# Fitting a minibinder to a TraB/GumN family protein

A protein surface that mixes oily, polar and charged groups poses a chemical problem: a binder must cover the oily parts while compensating each polar group for the water it displaces. Here that surface belongs to a TraB/GumN family protein from Flavobacteriaceae, and the binder is a three-helix design of 66 residues.

Target sequence, possibly a single domain: MISNIYLISIVHKEKGNCTSDSLYEILVRIKPDVVFCEVSPKMFESFKKGLIQSSLELNSINMLSKNHSFSFVAIDSYPAPNMNFRNQVNEMFDSIGKDEKHTNAWRKNNENTHKFGFEYLNSNENIMLFDELAKREKVMITQLGNSEYKNIYKKWLDFHDNRENEMLENINSYIERNKFEKAVFLCGSAHRKSFIYKIEQMNFNLNWIFQLPR

Starting binder: PSEEVKSLLAQIKEVFEASGVDQELFNIYMEAVELVKNSGGMSDEKLVAELKDRLDMAQRKLKKRN

Structure prediction before any mutation:
């Protein structure tokens, strides 16, 4: 028997029609046995202890837990980068962000998220806007002619590649040790294309579903 | 810890709380907490500089979200 897993792209804070209530309704339609979430184990433990406020997704999970039994697995265990690197990335993206087409793609992403919620976040249009962002980033890196920014950008891509790989390996380790019928993987929408690509390249013993439940 | 260190840690916490559970800001805040907790062997001046860097980063991140 092959288990089903939905990849569900989210945002971490409510935006217009993207709400904890609407994610909760999606989760109720799936009735998952397991929820994998792009959240660090430390952040989840702090949330459970009442030390921090709920995010969009953690609030939805809390709502689901009142009437449904499931396992929650915090899979974003990759360490945060050092402060020097974070500062370098911020300076680079400040320069990239001067590009009007990059700014416009972000604005469209935000507008679509407000207007269409999870339908947009889980659509090809979301992927296309993040592709446009990446395209403009590469154009700006070339036009700026700054070899330091070129190196920082590559390291930033490598950081996220490694982080995404670790999240998928955490899922794989879980399925090797645990049986379930249905699962969800909640992840930030910026990662959607990359996760779909990596899932297609990996030999998971799962049936991945990329469409929202009907 | 010195009064300045306590003040900086409180300011970082306030920025994180204003974000409504931003994971990057959570990481910055928890790193600050761990830095203060494990500060043996670090001068107060160095600790203050590390916390100011984190506060600046947190404030920049909060501004960009709004």
């Amino acid at each position: 028997m092959i288990s089903n897993i939905y990849l569900i792209s989210i945002v971490h804070k409510e935006k217009g029609n993207c709400t904890s209530d609407s994610l909760y309704e999606i989760l109720v339609r799936i009735k998952p046995d397991v929820v994998f979430c792009e959240v660090s184990p430390k952040m989840f433990e702090s949330f459970k202890k009442g030390l921090i406020q709920s995010s969009l997704e953690l609030n939805s999970i809390n709502m689901l837990s009142k009437n449904h039994s499931f396992s929650f697995v915090a899979i974003d265990s990759y360490p945060a980068p050092n402060m020097n690197f974070r500062n370098q990335v911020n300076e680079m993206f400040d320069s990239i962000g001067k590009d009007e087409k990059h700014t416009n793609a972000w604005r469209k992403n935000n507008e679509n998220t407000h207007k269409f919620g999870f339908e947009y976040l889980n659509s090809n249009e979301n992927i296309m806007l993040f592709d446009e962002l990446a395209k403009r980033e590469k154009v700006m890196i070339t036009q700026l002619g700054n070899s330091e920014y070129k190196n920082i950008y590559k390291k930033w891509l490598d950081f996220h590649d490694n982080r995404e790989n670790e999240m998928l390996e955490n899922i794989n380790s879980y399925i090797e040790r645990n049986k379930f019928e249905k699962a969800v993987f909640l992840c930030g929408s910026a990662h959607r294309k990359s996760f779909i690509y990596k899932i297609e390249q990996m030999n998971f013993n799962l049936n991945w579903i990329f469409q929202l439940p009907r | 810890p010195s009064e300045e260190v306590k003040s900086l840690l409180a300011q970082i916490k306030e920025v994180f709380e204003a974000s409504g559970v931003d994971q990057e800001l959570f990481n910055i805040y928890m790193e600050a907490v761990e830095l203060v907790k494990n500060s043996g062997g670090m001068s107060d001046e160095k600790l203050v500089a590390e916390l100011k860097d984190r506060l600046d980063m947190a404030q920049r991140k909060l501004k960009k979200r709004n």

All structures and outcomes below are computed predictions, untested by experiment. Each mutant is made from, and compared with, the best design so far, called the baseline. Changes always refer to the binder.

## The flanks on helices 1 and 3

The thing to know about F16M with K64R is that the pair greatly strengthens the predicted interaction. Binder M16 rests against target I52, as the phenylalanine does. Binder K64 has no steady partner, whereas R64 hydrogen-bonds to target N90 and lies against F93. Arginine's flat, polar tip suits both roles, but neither change is tested alone. Both enter the baseline.

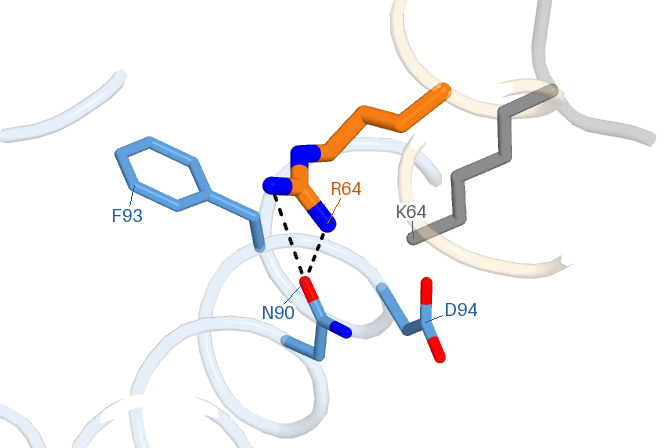
K64R beside target N90, F93 and D94, with the old side chain gray, the new one orange and target residues blue. In every panel, a dashed line is a polar contact in that particular model; the text counts only contacts that most of the models share.

## The face of helix 2

With F26M, the binder may well bind far less avidly, according to the prediction. Binder F26 nestles among target K42, M43, S46 and I52, while the mutant cannot be placed reliably. Methionine is hydrophobic too, but probably cannot reproduce the ring's broad, rigid surface. F26 stays.

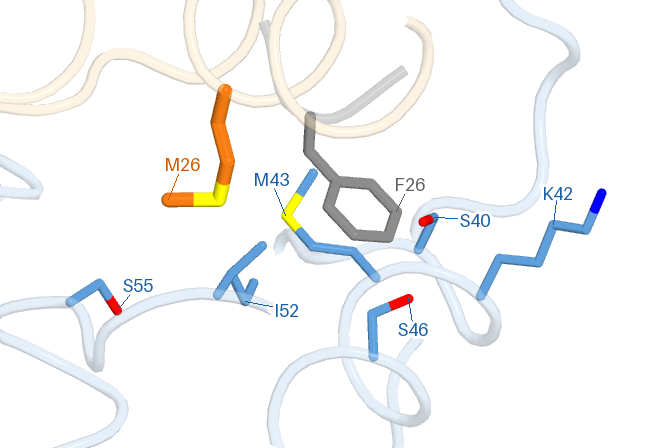
F26M among target K42, M43, S46 and I52.

On this prediction, F26V would make binding much weaker. Again no dependable binding arrangement emerges. Short, branched valine presumably cannot span the patch that phenylalanine covers, and the baseline stands.

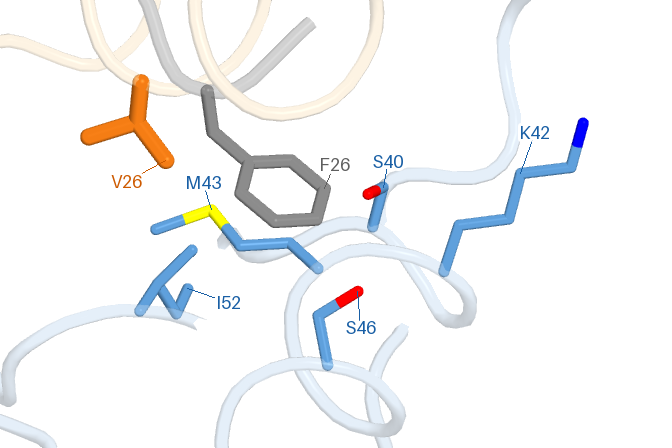
F26V with target K42, M43, S46 and I52.

With Q23Y in place, the binder is predicted to underperform the baseline. Binder Q23 hydrogen-bonds to the side chain and backbone of target S40 and leans on M43. Tyrosine only grazes target M43, D76 and R163, suggesting that its ring fits poorly where a slender amide can bond. New contacts from helix 3 do not compensate, so Q23 remains.

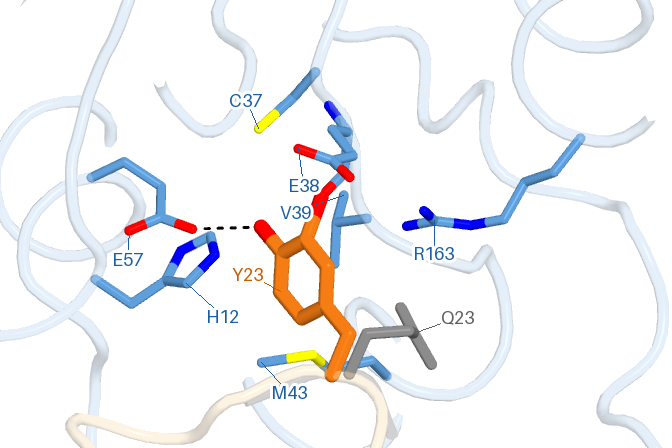
Q23Y near target V39, M43 and R163.

Upon E31Q, the complex is expected to form far less readily. Binder E31 makes a salt bridge with target R86, and the mutant has no convincing docked position. Because glutamine keeps nearly the same shape, the missing negative charge is the likely cause. E31 is retained.

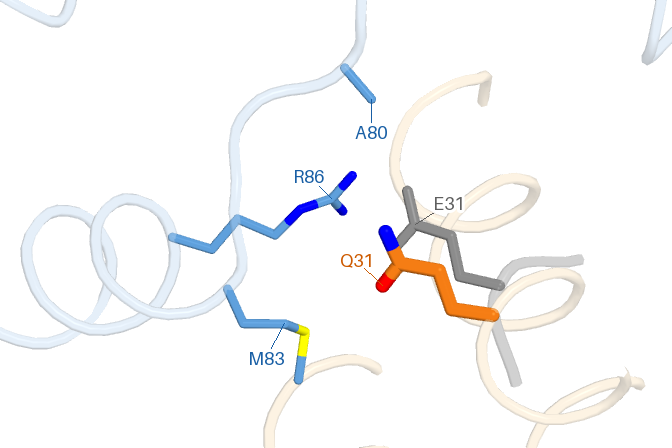
E31Q beside target A80, M83 and R86.

## The middle of helix 3

Binding is next evaluated for M57V, which helps greatly in the prediction. Valine keeps methionine's packing against target M83 and R86 and the backbone hydrogen bond to N90, but leaves N87. Meanwhile, binder E24 gains contact with target P81 and a salt bridge with R86. The smaller side chain may let helix 2 settle more favorably. V57 joins the baseline.

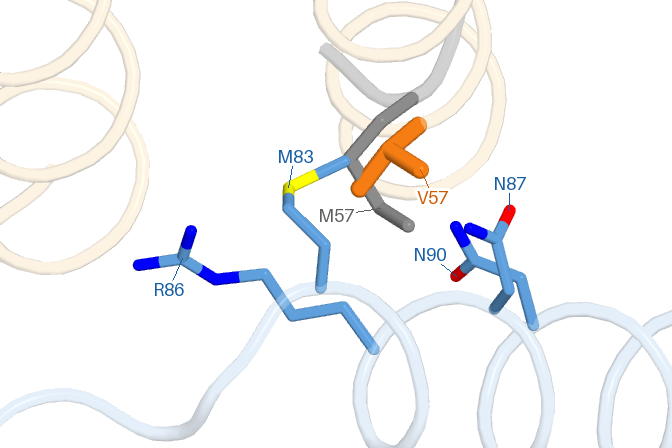
M57V among target M83, R86, N87 and N90.

## Helix 1 and the edges of the site

The thing to know about E17H is that it leaves the predicted interaction about the same. Both residues lie against target Q53. A hydrogen bond from the binder's backbone to that residue gives way to one from histidine to the target's backbone, apparently an even trade. The baseline keeps E17.

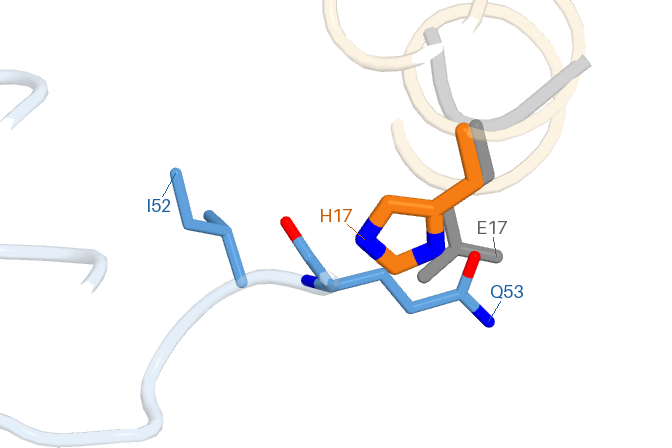
E17H next to target I52 and Q53.

With K13R and D53G, the modelled binder may well bind much as before. Binder K13 only brushes target L51, whereas arginine hydrogen-bonds to its backbone. Glycine gives up the aspartate's hydrogen bond to target N87 and scarcely reaches M83. The effects could cancel, or both could be small. Neither change is kept.

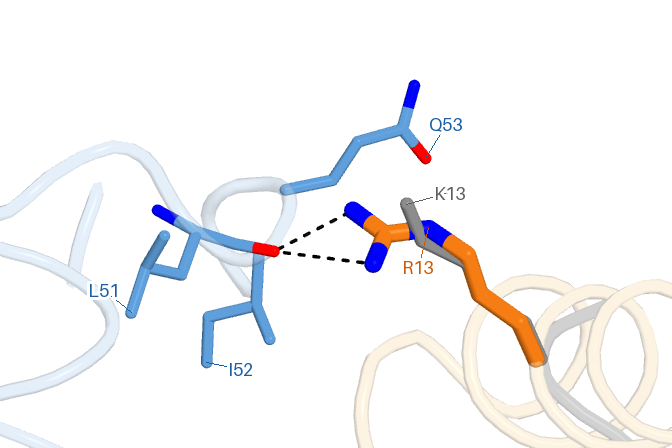
K13R alongside target L51, I52 and Q53.

On this prediction, R65M would make binding stronger. Arginine skims target N110, and methionine makes similarly faint contact with target K15 and W106, so local contacts do not explain the gain. Farther away, binder K13 and E17 gain hydrogen bonds to the backbones of target L51 and Q53, respectively, while other contacts with Q53 disappear. M65 is carried forward.

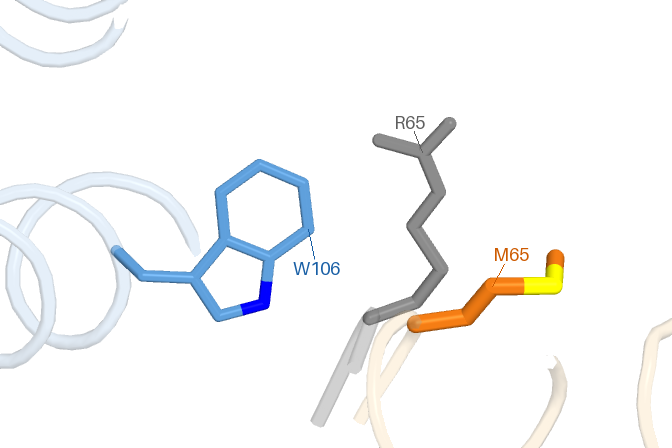
R65M near target W106.

## Around target M43 and I52

With F26P in place, the binder is predicted to fall far below the baseline. The ring's packing against target K42, M43, S46 and I52 gives way to an uncertain placement. Proline also lacks the backbone NH that a helix uses, so it may distort helix 2. The change is dropped.

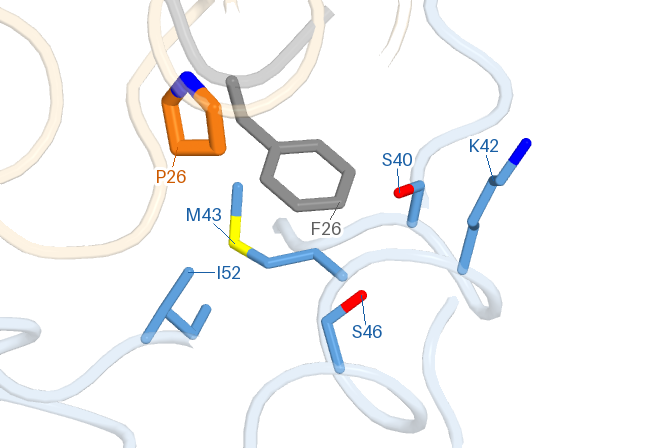
F26P, laid onto the earlier design's pose, with target K42, M43, S46 and I52.

Upon E17Y, the complex is expected to form about as readily. Tyrosine preserves glutamate's contact with target I52 and its bond to the Q53 backbone, but loses the bonds to S54. Binder M16 and V21 leave target I52, while binder N27 meets target A80. This edge seems to tolerate rearrangement. E17 stays.

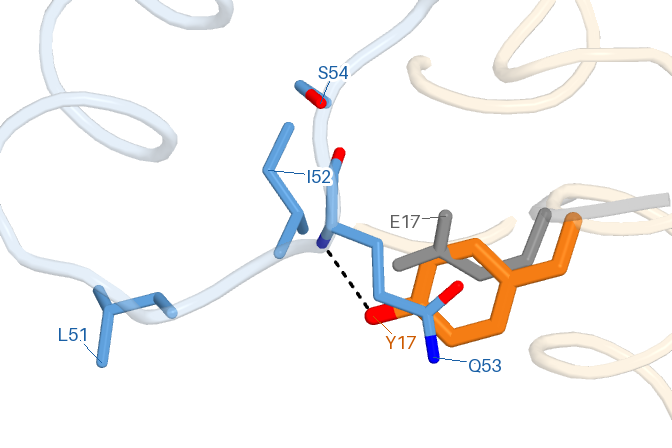
E17Y beside target I52, Q53 and S54.

Binding is evaluated for Q23I with F26T, which together hurt it in the prediction. Isoleucine touches target H12, E38 and M43 but cannot supply glutamine's hydrogen bonds to S40. Threonine retains target M43 and I52 while losing K42 and S46. Either loss could matter, and the contacts do not explain why this pair suffers less than the single changes at binder F26. Neither is adopted.

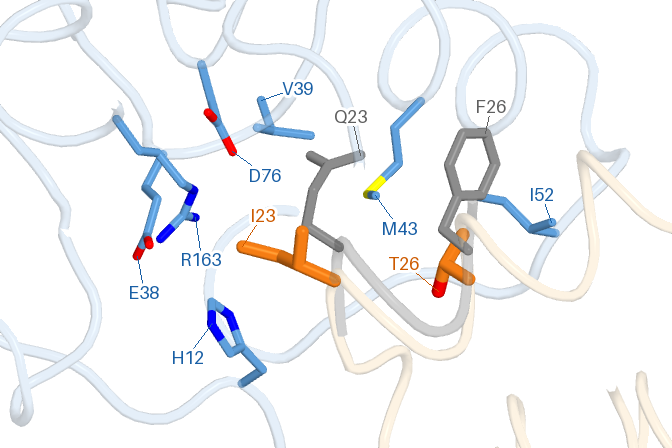
Q23I and F26T with target H12, E38, M43 and I52.

## Charged side chains across the interface

The thing to know about Q23K with R60K is that the pair weakens the predicted interaction. Binder K23 trades the bonds to target S40 for bonds to the D76 and Y78 backbones and a salt bridge with D76, but sits near positive R163. Binder K60 still touches target N90 yet lacks arginine's salt bridges with E91 and D94. Keeping a charge evidently need not keep its partners. The blame cannot be divided, and the baseline stands.

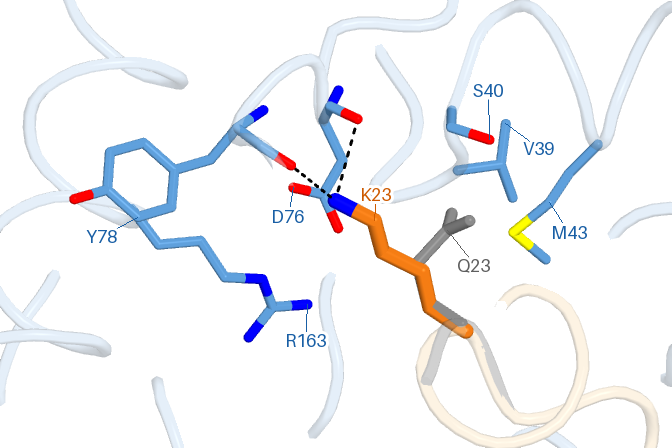
Q23K among target S40, D76, Y78 and R163.

With E24R, the binder may well bind less avidly, as modelled. Glutamate rests on target Y78 and pairs with R86. Arginine instead pairs with target D76, close to the like charge of R163. The lost pairing and the repulsion plausibly outweigh the new salt bridge, so binder E24 remains.

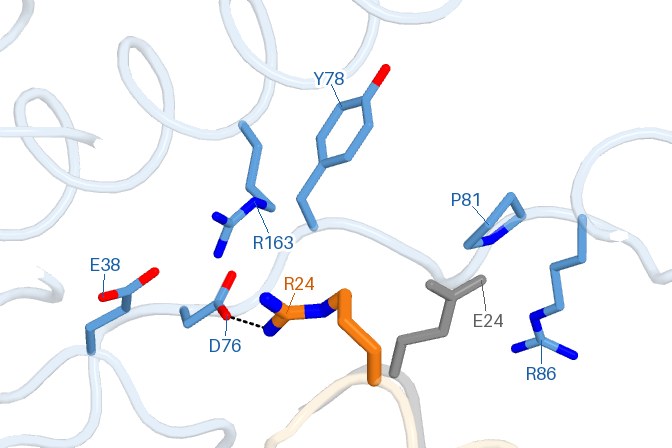
E24R with target D76, Y78, R86 and R163.

On this prediction, E17W with R60M would make binding much weaker. Tryptophan lies against target I52 and Q53 without glutamate's hydrogen bonds. Methionine keeps contact with target N90 but cannot form salt bridges with E91 and D94. The tolerance of binder position 17 for other rings casts suspicion on R60M, though tryptophan may carry its own cost. Both are discarded.

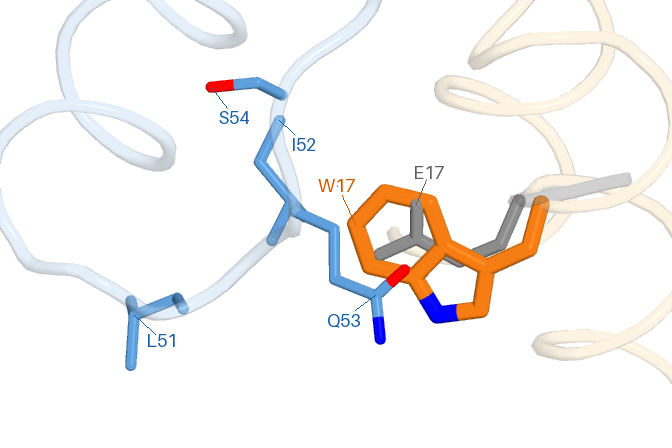
E17W next to target I52, Q53 and S54.

With R54N and R64T in place, the binder is predicted to underperform the baseline. Asparagine removes a positive charge near target R86 but gives up most of the packing against M83. Threonine still meets target F93, without the hydrogen bonds to N90 and W106. Binder D53 also loses its bond to target N87. These combined losses probably exceed any relief from repulsion, and neither change is kept.

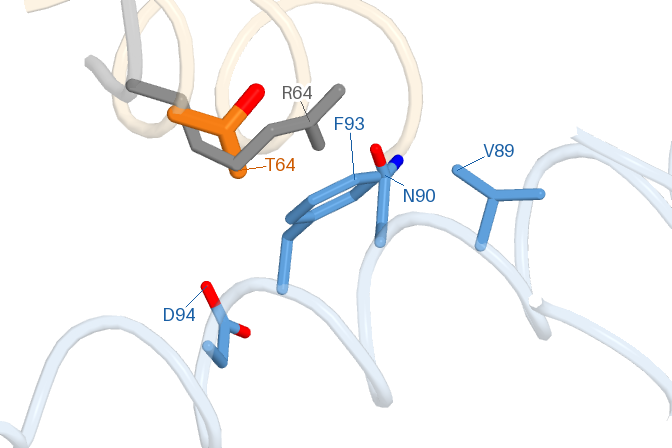
R64T beside target N90, F93 and D94.

## The whole interface

The best design carries F16M, M57V, K64R and R65M. It ranks far above the start, and its interface is predicted with confidence.

Final binder: PSEEVKSLLAQIKEVMEASGVDQELFNIYMEAVELVKNSGGMSDEKLVAELKDRLDVAQRKLKRMN

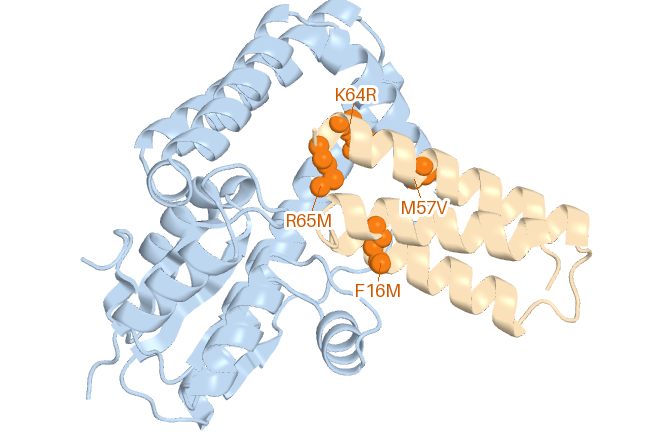
The final complex, with the target pale blue, the binder pale orange and side chains that differ from the start as orange spheres.

On binder helix 2, the predictions favor phenylalanine at 26 against the patch around target M43 and I52, glutamine at 23 bonding to target S40, and glutamates at 24 and 31 facing target R86. On helix 3, they favor compact valine at 57 against target M83 and R86, and methionine over arginine at 65, for unclear reasons. Arginine also appears suitable at binder 60, opposite target E91 and D94, and at binder 64, beside target N90 and F93, although that evidence comes only from paired changes. Binder position 17 is more forgiving, accepting glutamate, histidine or tyrosine.

The predictions argue against removing the binder's ring at 26, replacing its amide at 23, neutralizing 31 or reversing the charge at 24. A new salt bridge to target D76 deserves caution too, because both mutants that make one also bring a positive charge close to target R163.